User: I want to learn what makes a nanobody better against a response regulator transcription factor from Bradyrhizobium liaoningense. Here are the sequences, each numbered sequentially from its first residue.
Target: MAAGRVAICPEISEAIARSRLQDDASVIDTLSPREFEILRMLLDGRSAEEIAAAFNLSPKTVSNYHYAIKSKLGVSSDVELVLFGLRSSLIALVEERKH
Starting nanobody: QVQLQESGGGLVQAGGSLRLSCAASGITVSGNTLAWYRQTPGKQRERIAIITDNGKISYVDSVKGRFTISRDDAKNTMYLQMNSLIPEDTAVYYCNLLRVTTDDHRNFWGRGTQVTVSS

Folding the sequences together gives this model.
């Protein structure tokens, strides 16, 4: 997000429209505490290896958590997952101003 | 062989109720994440209700207060109680089971059951 532009392509606009179909707080509650911790690391841009090391897991197990998290949140791609994070205020969009 | 079989669909007048069932064989519903989806022609399949492996439940806004997801582990069956039906609820309804282990993840789908709500 430090790239200095606020641009929303059609794929992102469509994903934002779809993501308004479900109550974010309610769907976040479907995650276990471990899944929520992993979600936050995914949104921070941590690699599967970093997450695996943090929880003493294999990268394959992290991949399965990643899949489960997306499924429980009702998103089907990493783009949608990031948009979910933005909409639910788990991450913040940094807007570049004045230049 | 894992199979999910929906039943309970059909034609119902607006304001009516239906109870959908999803019977599982070859896999247990206990300890797995279960969901109901629906799809109308020309639109993407929409997840409308979920009950997770840890028992948490979530609904989309359009069905909150009218639909109730539940499961009966003794009968190895998931349910969707659908009350106060409106014509916009007309769709094919699918059950879904997600199993995630340390080694694998699998989605299982039923074949769908038609629900038609007439005015």
């Amino acid at each position: 997000m430090a790239a200095g532009r606020v641009a929303i392509c059609p794929e992102i606009s469509e994903a934002i429209a779809r993501s308004r179909l479900q109550d974010d707080a309610s769907v976040i509650d479907t995650l276990s505490p471990r899944e929520f911790e992993i979600l936050r690391m995914l949104l921070d841009g941590r690699s599967a290896e970093e997450i695996a090391a943090a929880f003493n897991l294999s990268p394959k197990t992290v991949s399965n958590y990643h899949y489960a998290i997306k499924s429980k949140l009702g998103v089907s791609s990493d783009v949608e997952l990031v948009l979910f994070g933005l909409r639910s205020s788990l991450i913040a969009l940094v807007e570049e101003r004045k230049h | 062989q894992v199979q999910l079989q929906e039943s309970g669909g059909g034609l119902v007048q607006a304001g009516g109720s239906l109870r959908l069932s999803c019977a599982a064989s070859g896999i247990t519903v206990s300890g797995n994440t279960l969901a109901w989806y629906r799809q109308t022609p020309g639109k993407q399949r929409e997840r409308i209700a979920i009950i997770t492996d840890n028992g948490k439940i979530s609904y989309v806004d359009s069905v909150k207060g009218r639909f109730t997801i539940s499961r009966d582990d003794a009968k190895n069956t998931m349910y969707l109680q659908m009350n106060s039906l409106i014509p916009e609820d007309t769709a094919v309804y699918y059950c879904n089971l997600l199993r995630v282990t340390t080694d694998d993840h699998r989605n299982f789908w039923g074949r769908g059951t038609q629900v038609t709500v007439s005015s």
How does the starting design sit?

Reply: Every structure and every binding change discussed here is computed, and no measurement has confirmed any of them. In the model, CDR2 and CDR3 do most of the work. In CDR2, the binder's Ile50 and Thr52 lie against the target's Lys72, Asp53 forms a salt bridge with that lysine, and Ser58 hydrogen-bonds to the target's Ser26. In CDR3, Leu98 rests on the target's Tyr67 and Val100 on its Asn64 and Ala68. The backbones of Thr101 and Thr102 hydrogen-bond to the target's helix around Thr61 and Asn64, while His105 and Asn107 bond to Asn64 and Tyr67 respectively. From the framework, Arg47 reaches the target's backbone at Ser71 and Lys72, and Lys64 pairs with its Asp23. This design is the first template.

User: The first candidate combines Tyr59Ala in CDR2 with Thr101Ile in CDR3. Predict the outcome on complex formation with the target.

Reply: Complex formation is predicted to be disfavoured. In the template, Tyr59 only grazes the target's Ser26, whereas Thr101 makes a backbone hydrogen bond to Asn64. The candidate has no reliable modelled placement, so its new contacts can't be read. Isoleucine's greasy bulk may disturb that stretch of CDR3, but the pair doesn't show which mutation matters. The template stays.

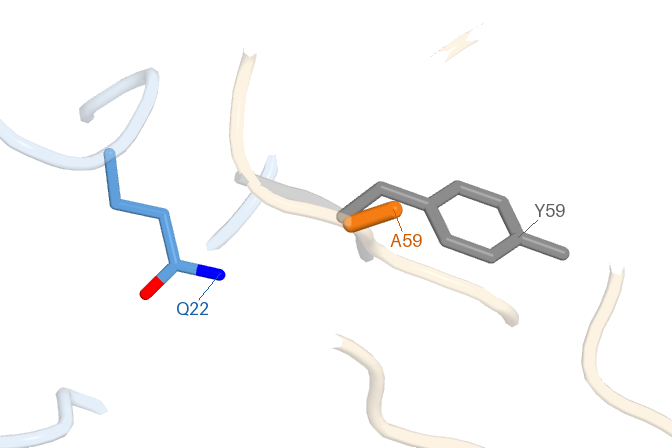
Tyr59Ala near the target's Gln22, with the old side chain gray, the new one orange and the target blue, laid onto the template's pose. In every panel, a dashed line is a polar contact in that particular model; the text counts only contacts that most of the models share.

User: Next, Thr52Ser and Ser58Tyr, both in CDR2. True or false: together they strengthen binding to the target.

Reply: False; binding is predicted to get weaker. Thr52 touches the target's Thr30 and Lys72, and Ser58 both contacts and hydrogen-bonds to Ser26. With the mutations, the model can't settle on a dependable pose. Tyrosine may be too large for the space beside Ser26, though the serine at 52 could also contribute. The template is unchanged.

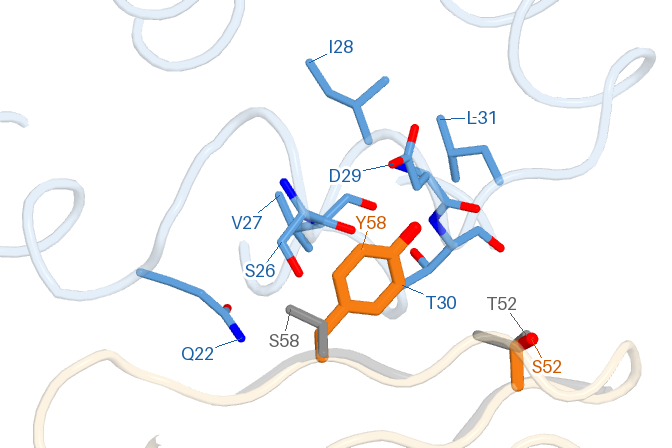
Ser58Tyr and Thr52Ser laid onto the template's pose, among target residues including Ser26, Asp29 and Thr30.

User: What is the expected affinity change for the Thr102Arg variant, a single mutation in CDR3?

Reply: A decrease. Thr102 uses its backbone to hydrogen-bond to the target's Thr61 and Asn64, and no trustworthy pose emerges once arginine replaces it. Arginine brings length and a positive charge close to the target's Lys60, the neighbour of Thr61, so repulsion is a plausible reason. The starting design remains the template.

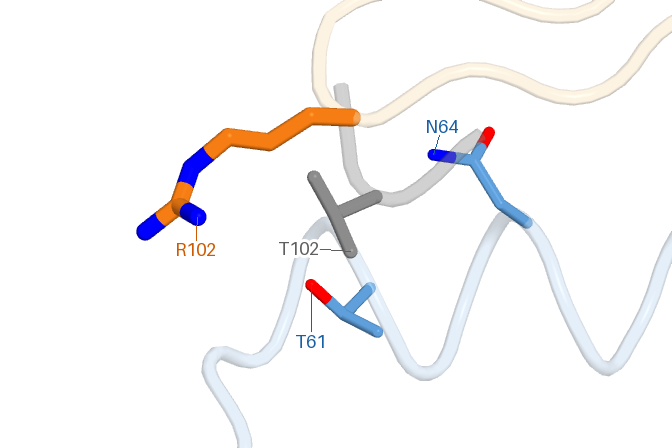
Thr102Arg laid onto the template's pose, beside the target's Thr61 and Asn64.

User: Now the same position with the opposite charge: Thr102Asp. Predict the outcome on complex formation.

Reply: Complex formation is predicted to be strongly favoured. The backbone hydrogen bonds to the target's Thr61 and Asn64 are kept, and Asp102 adds closer contact with Thr61. A negative charge plausibly suits a spot near Lys60. Since this is a lone mutation, the gain belongs to it. Asp102 is carried forward in the new template.

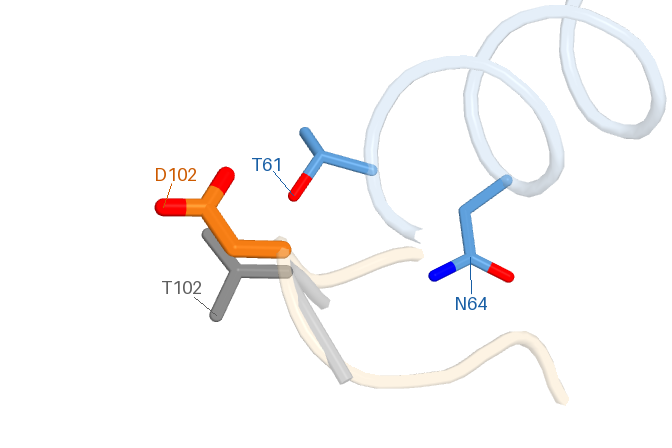
Thr102Asp beside the target's Thr61 and Asn64.

User: Asn107Gln, near the end of CDR3, lengthens a side chain but keeps its amide. True or false: it strengthens binding to the target.

Reply: False; binding is predicted to get much weaker. Asn107 hydrogen-bonds to the target's Tyr67, and Gln107 is modelled making the same bond. The listed contacts therefore don't explain the large loss. The template keeps Asn107.

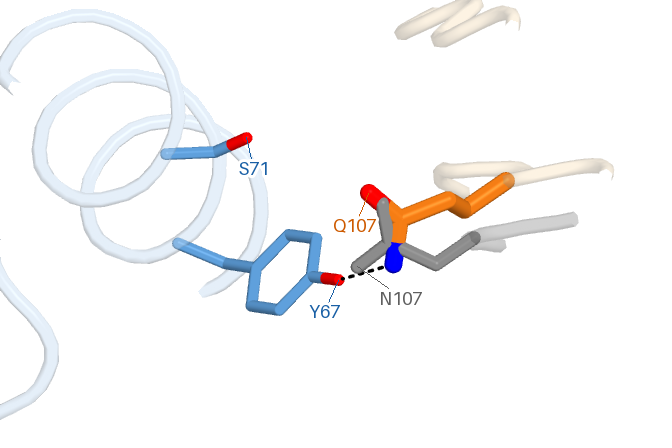
Asn107Gln beside the target's Tyr67 and Ser71.

User: The next candidate has Asn107Gln again, now with Ser58Ala and Tyr59Arg in CDR2 and Arg106Glu in CDR3. What is the expected affinity change?

Reply: An increase. Ala58 gives up the hydrogen bond to the target's Ser26 but still rests against Ser26 and Val27. Residue 59 only skims Asp23 before and after, residue 106 has no steady contact in either form, and Gln107 keeps the bond to Tyr67. The contacts don't reveal the source of the gain. Gln107 alone was predicted to hurt, so its companions seem to matter, but none can be singled out. All four mutations join the template.

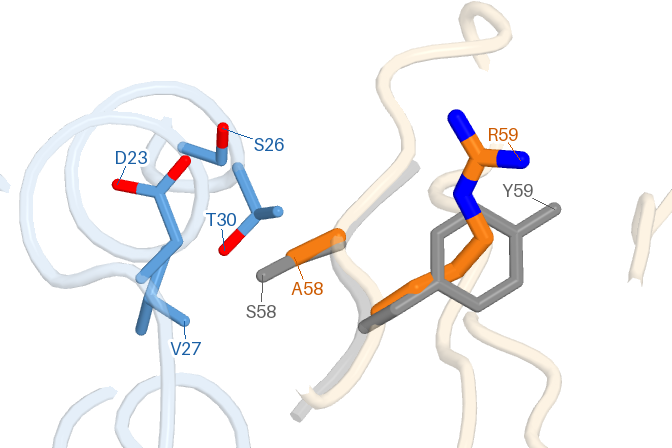
Ser58Ala and Tyr59Arg near the target's Asp23, Ser26, Val27 and Thr30.

User: Thr101Ile returns, this time alone on the new template. Predict the outcome on complex formation.

Reply: Complex formation is predicted to be strongly disfavoured. Thr101's backbone hydrogen bond to the target's Asn64 disappears, and the whole pose shifts. Ala58 leaves Ser26, Leu98 leaves Tyr67 and Val100 leaves Asn64. New contacts form elsewhere, including a salt bridge from Arg59 to the target's Asp24, but they don't appear to compensate. The bulkier, greasy side chain may not suit the loop shape that this backbone bond needs. Thr101 stays.

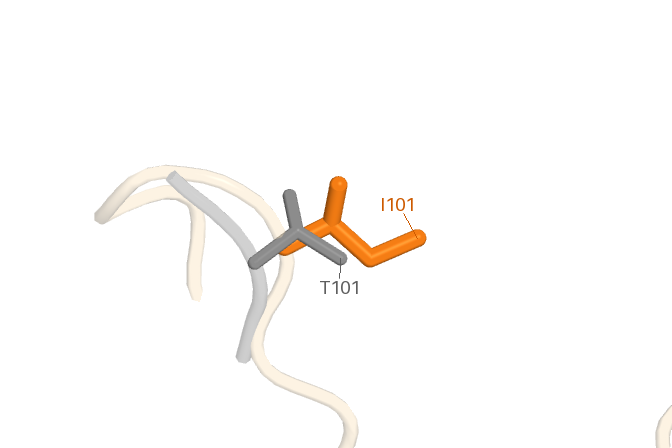
Thr101Ile with the old binder laid onto the new pose, where no target residue is close enough to be drawn.

User: Two leucines next: Thr52Leu in CDR2 and His105Leu in CDR3. True or false: they strengthen binding to the target.

Reply: False; binding is predicted to be much weaker. Thr52 sits on the target's Thr30, while His105 hydrogen-bonds to Asn64 and lies on Tyr67. No dependable pose is found for the leucine pair. Leucine can't replace the side-chain hydrogen bond of His105, which may be part of the problem, but the two mutations aren't separated. The template stands.

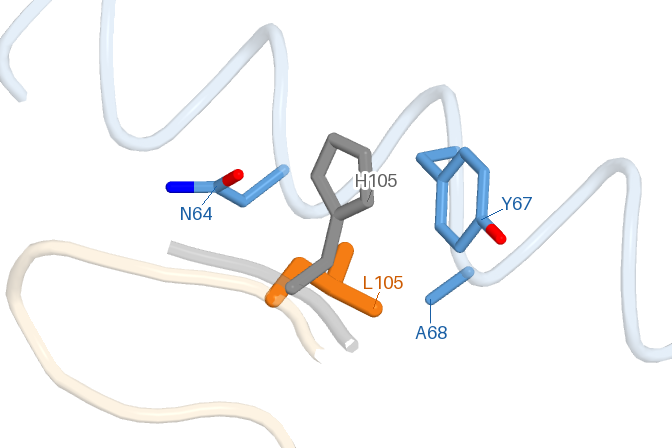
His105Leu laid onto the template's pose, near the target's Asn64, Tyr67 and Ala68.

User: What is the expected affinity change for Ile50Arg with Ala58Val, both in CDR2?

Reply: A large decrease. Ile50 rests on the target's Lys72, and Ala58 on Ser26 and Val27. The model no longer places the complex reliably. Arg50 would put a positive charge against a lysine, a likely source of repulsion, although the larger valine at 58 could contribute too. Neither mutation is kept.

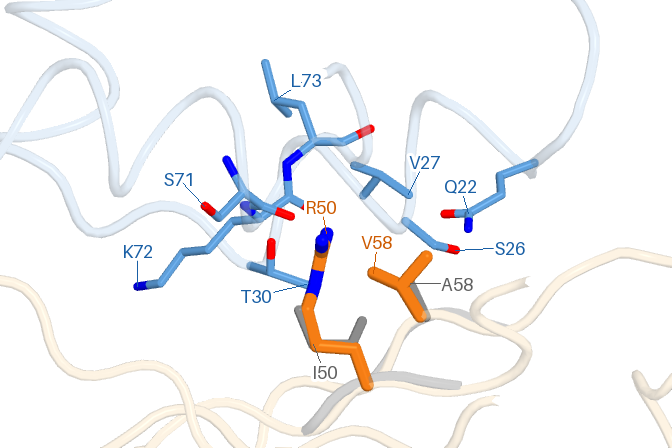
Ile50Arg and Ala58Val laid onto the template's pose, among target residues including Ser26, Val27 and Lys72.

User: Four CDR3 mutations at once: Leu98Asn, Val100Ile, Asp102Glu and Asp103Ala. Predict the outcome on complex formation.

Reply: Complex formation is predicted to be strongly disfavoured. Asn98 swaps Leu98's greasy contact with the target's Tyr67 and Ser71 for hydrogen bonds to both. Ile100 keeps Asn64 and Ala68 and adds Tyr67. Glu102 keeps its backbone bond to Asn64 but loses Thr61, and residue 103 only brushes Lys60 and Asn64 either way. The lost Thr61 contacts may count, but a bundle of four can't prove it. The template is unchanged.

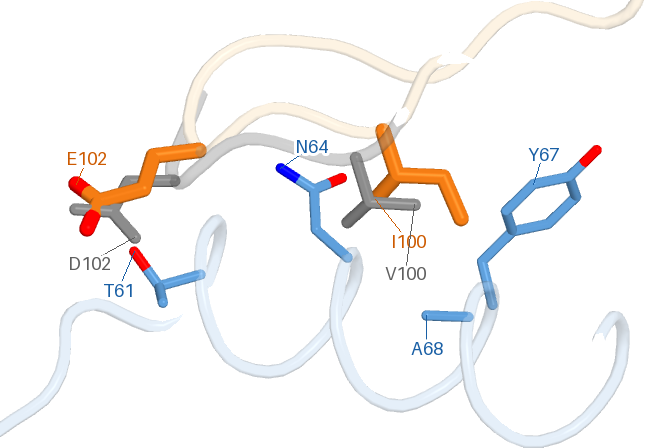
Val100Ile and Asp102Glu near the target's Thr61, Asn64, Tyr67 and Ala68.

User: Now two large aromatics: Ala58Tyr in CDR2 and Leu98Trp in CDR3. True or false: they strengthen binding to the target.

Reply: False; binding is predicted to get much weaker. Ala58 sits against the target's Ser26 and Val27, and Leu98 against Tyr67 and Ser71. With both enlarged, no credible pose is recovered. Excess bulk is the simplest reading, without saying which position suffers more. Ala58 and Leu98 remain.

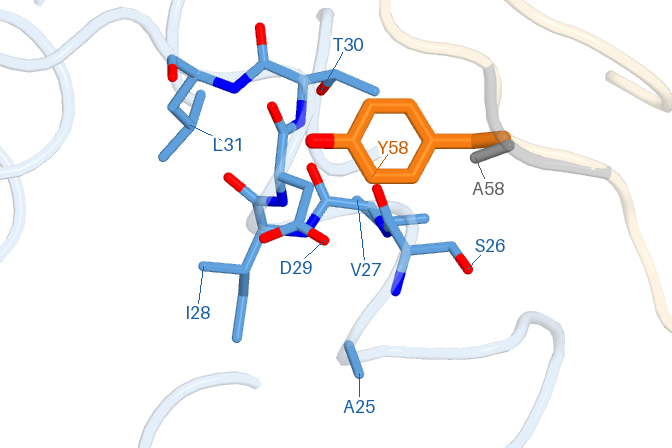
Ala58Tyr laid onto the template's pose, near target residues including Ser26, Val27 and Asp29.

User: What is the expected affinity change for Gln107Ile alone?

Reply: A large decrease. Gln107's hydrogen bond to the target's Tyr67 is replaced by greasy contact with the same residue, and Asp102 loses its side contact with Thr61. Isoleucine has no polar side-chain group to restore the bond, which probably contributes. Gln107 stays in the template.

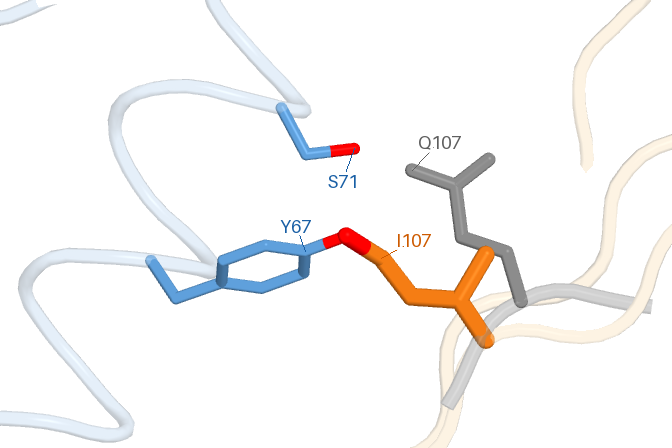
Gln107Ile beside the target's Tyr67 and Ser71.

User: Leu98Tyr with Asp103Met, both in CDR3. Predict the outcome on complex formation.

Reply: Complex formation is predicted to be strongly disfavoured. Leu98 lies on the target's Tyr67 and Ser71, while Asp103 makes only light contact with Lys60 and Asn64. The candidate has no dependable pose. Tyrosine may be too big for leucine's place, and methionine removes a negative charge near Lys60; the pair leaves both possibilities open. The template holds.

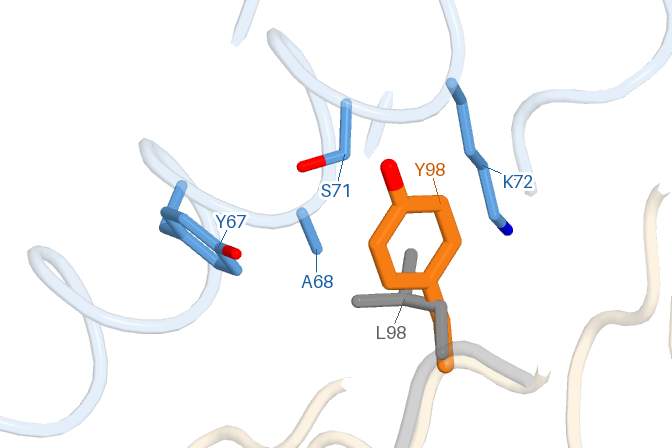
Leu98Tyr near the target's Tyr67, Ala68, Ser71 and Lys72.

User: Arg99Tyr and His105Arg, also in CDR3. True or false: they strengthen binding to the target.

Reply: True, binding is predicted to improve. Residue 99 has no steady target contact in either form. His105 gives up its hydrogen bond to the target's Asn64, but Arg105 still lies on Asn64 and Tyr67 and gains hydrogen bonds to Ser63, at both its backbone and its side chain. Val100 also picks up Tyr67. Arginine's longer, polar side chain plausibly helps, though Tyr99 came with it and can't be ruled out. Both mutations enter the template.

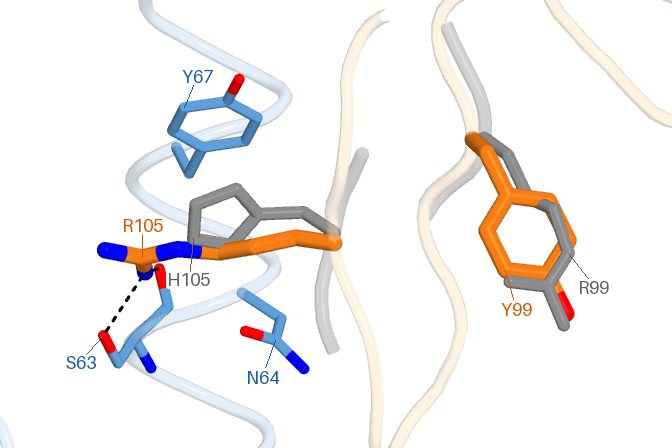
His105Arg and Arg99Tyr near the target's Ser63, Asn64 and Tyr67.

User: What is the expected affinity change for Asp102Glu with Arg105Tyr on this template?

Reply: A large decrease. Glu102 keeps the backbone bond to the target's Thr61 but loses the one to Asn64. Tyr105 touches Asn64, Tyr67 and Ala68 but has none of Arg105's hydrogen bonds to Ser63. Leu98, Val100 and Gln107 all lose contacts with Tyr67 as well. The lost polar contacts offer a likely reason, shared between two mutations. Asp102 and Arg105 stay.

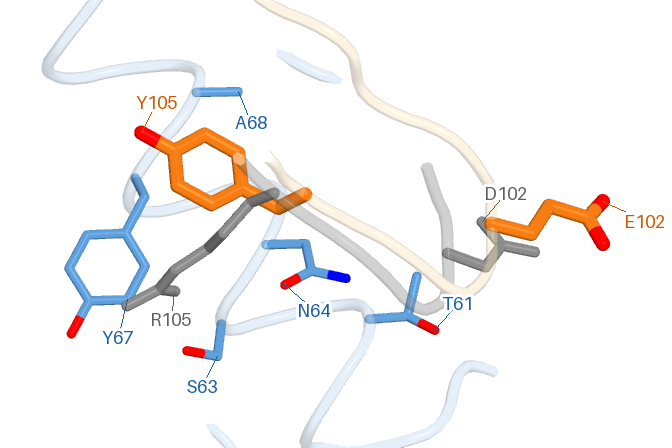
Arg105Tyr and Asp102Glu near target residues including Thr61, Ser63, Asn64 and Tyr67.

User: Thr52His, alone in CDR2. Predict the outcome on complex formation.

Reply: Complex formation is predicted to be strongly disfavoured, even though the modelled contacts grow. Thr52 touches only the target's Thr30; His52 touches Thr30 and Lys72 and hydrogen-bonds to both. Lys56 and Leu98 gain contacts too. Nothing in this list explains the loss, a reminder that more contacts needn't mean better predicted binding. Thr52 remains.

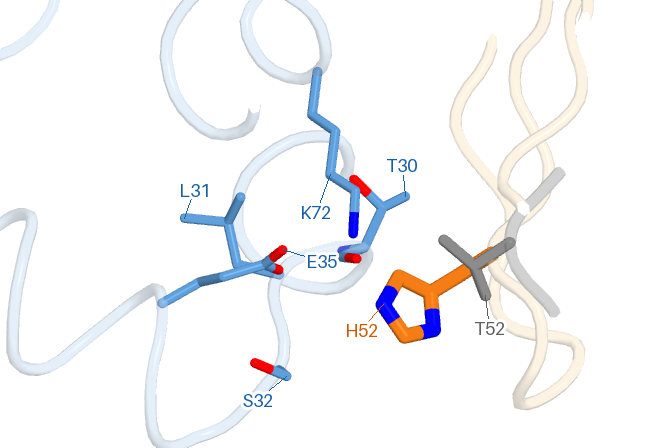
Thr52His near the target's Thr30, Leu31, Ser32, Glu35 and Lys72.

User: That was the last candidate. Which design is best overall?

Reply: The template that carries Arg99Tyr and His105Arg, along with the earlier Thr102Asp, Ser58Ala, Tyr59Arg, Arg106Glu and Asn107Gln. It is predicted to bind far better than the starting design.
Final nanobody: QVQLQESGGGLVQAGGSLRLSCAASGITVSGNTLAWYRQTPGKQRERIAIITDNGKIARVDSVKGRFTISRDDAKNTMYLQMNSLIPEDTAVYYCNLLYVTDDDREQFWGRGTQVTVSS

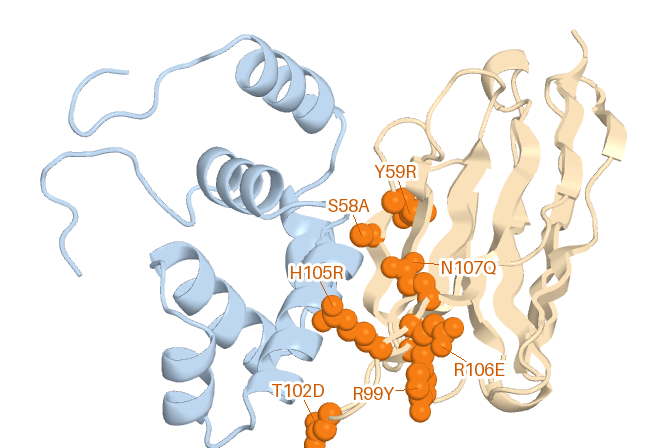
The whole final complex, with the target pale blue, the binder pale orange and the side chains changed from the start as orange spheres.

User: So what does this target want from a binder?

Reply: The predictions favor a CDR3 that lies along the target's helix from Thr61 to Ser71. Position 102 has the clearest lesson: aspartate helps on its own and arginine hurts on its own, while glutamate appears only in losing combinations, so negative charge alone may not be enough. Position 101 should stay threonine, since isoleucine alone costs a lot. Position 105 seems to want a long, polar arginine that reaches Ser63, though its gain came alongside Tyr99. Position 107 needs a polar side chain for Tyr67, but glutamine's benefit depends on its surroundings. Leucine at 98 and valine at 100 supply greasy contact; their replacements fared badly, but always in company.

In CDR2, keep isoleucine at 50 against Lys72, and avoid adding positive charge there. Keep threonine at 52, where histidine alone is strongly disfavoured. Keep 58 small beside Ser26 and Val27, as valine and tyrosine both fell short, though only in pairs. In the framework, Arg47 and Lys64 hold polar contacts throughout the best design, but neither was varied, so their importance is untested.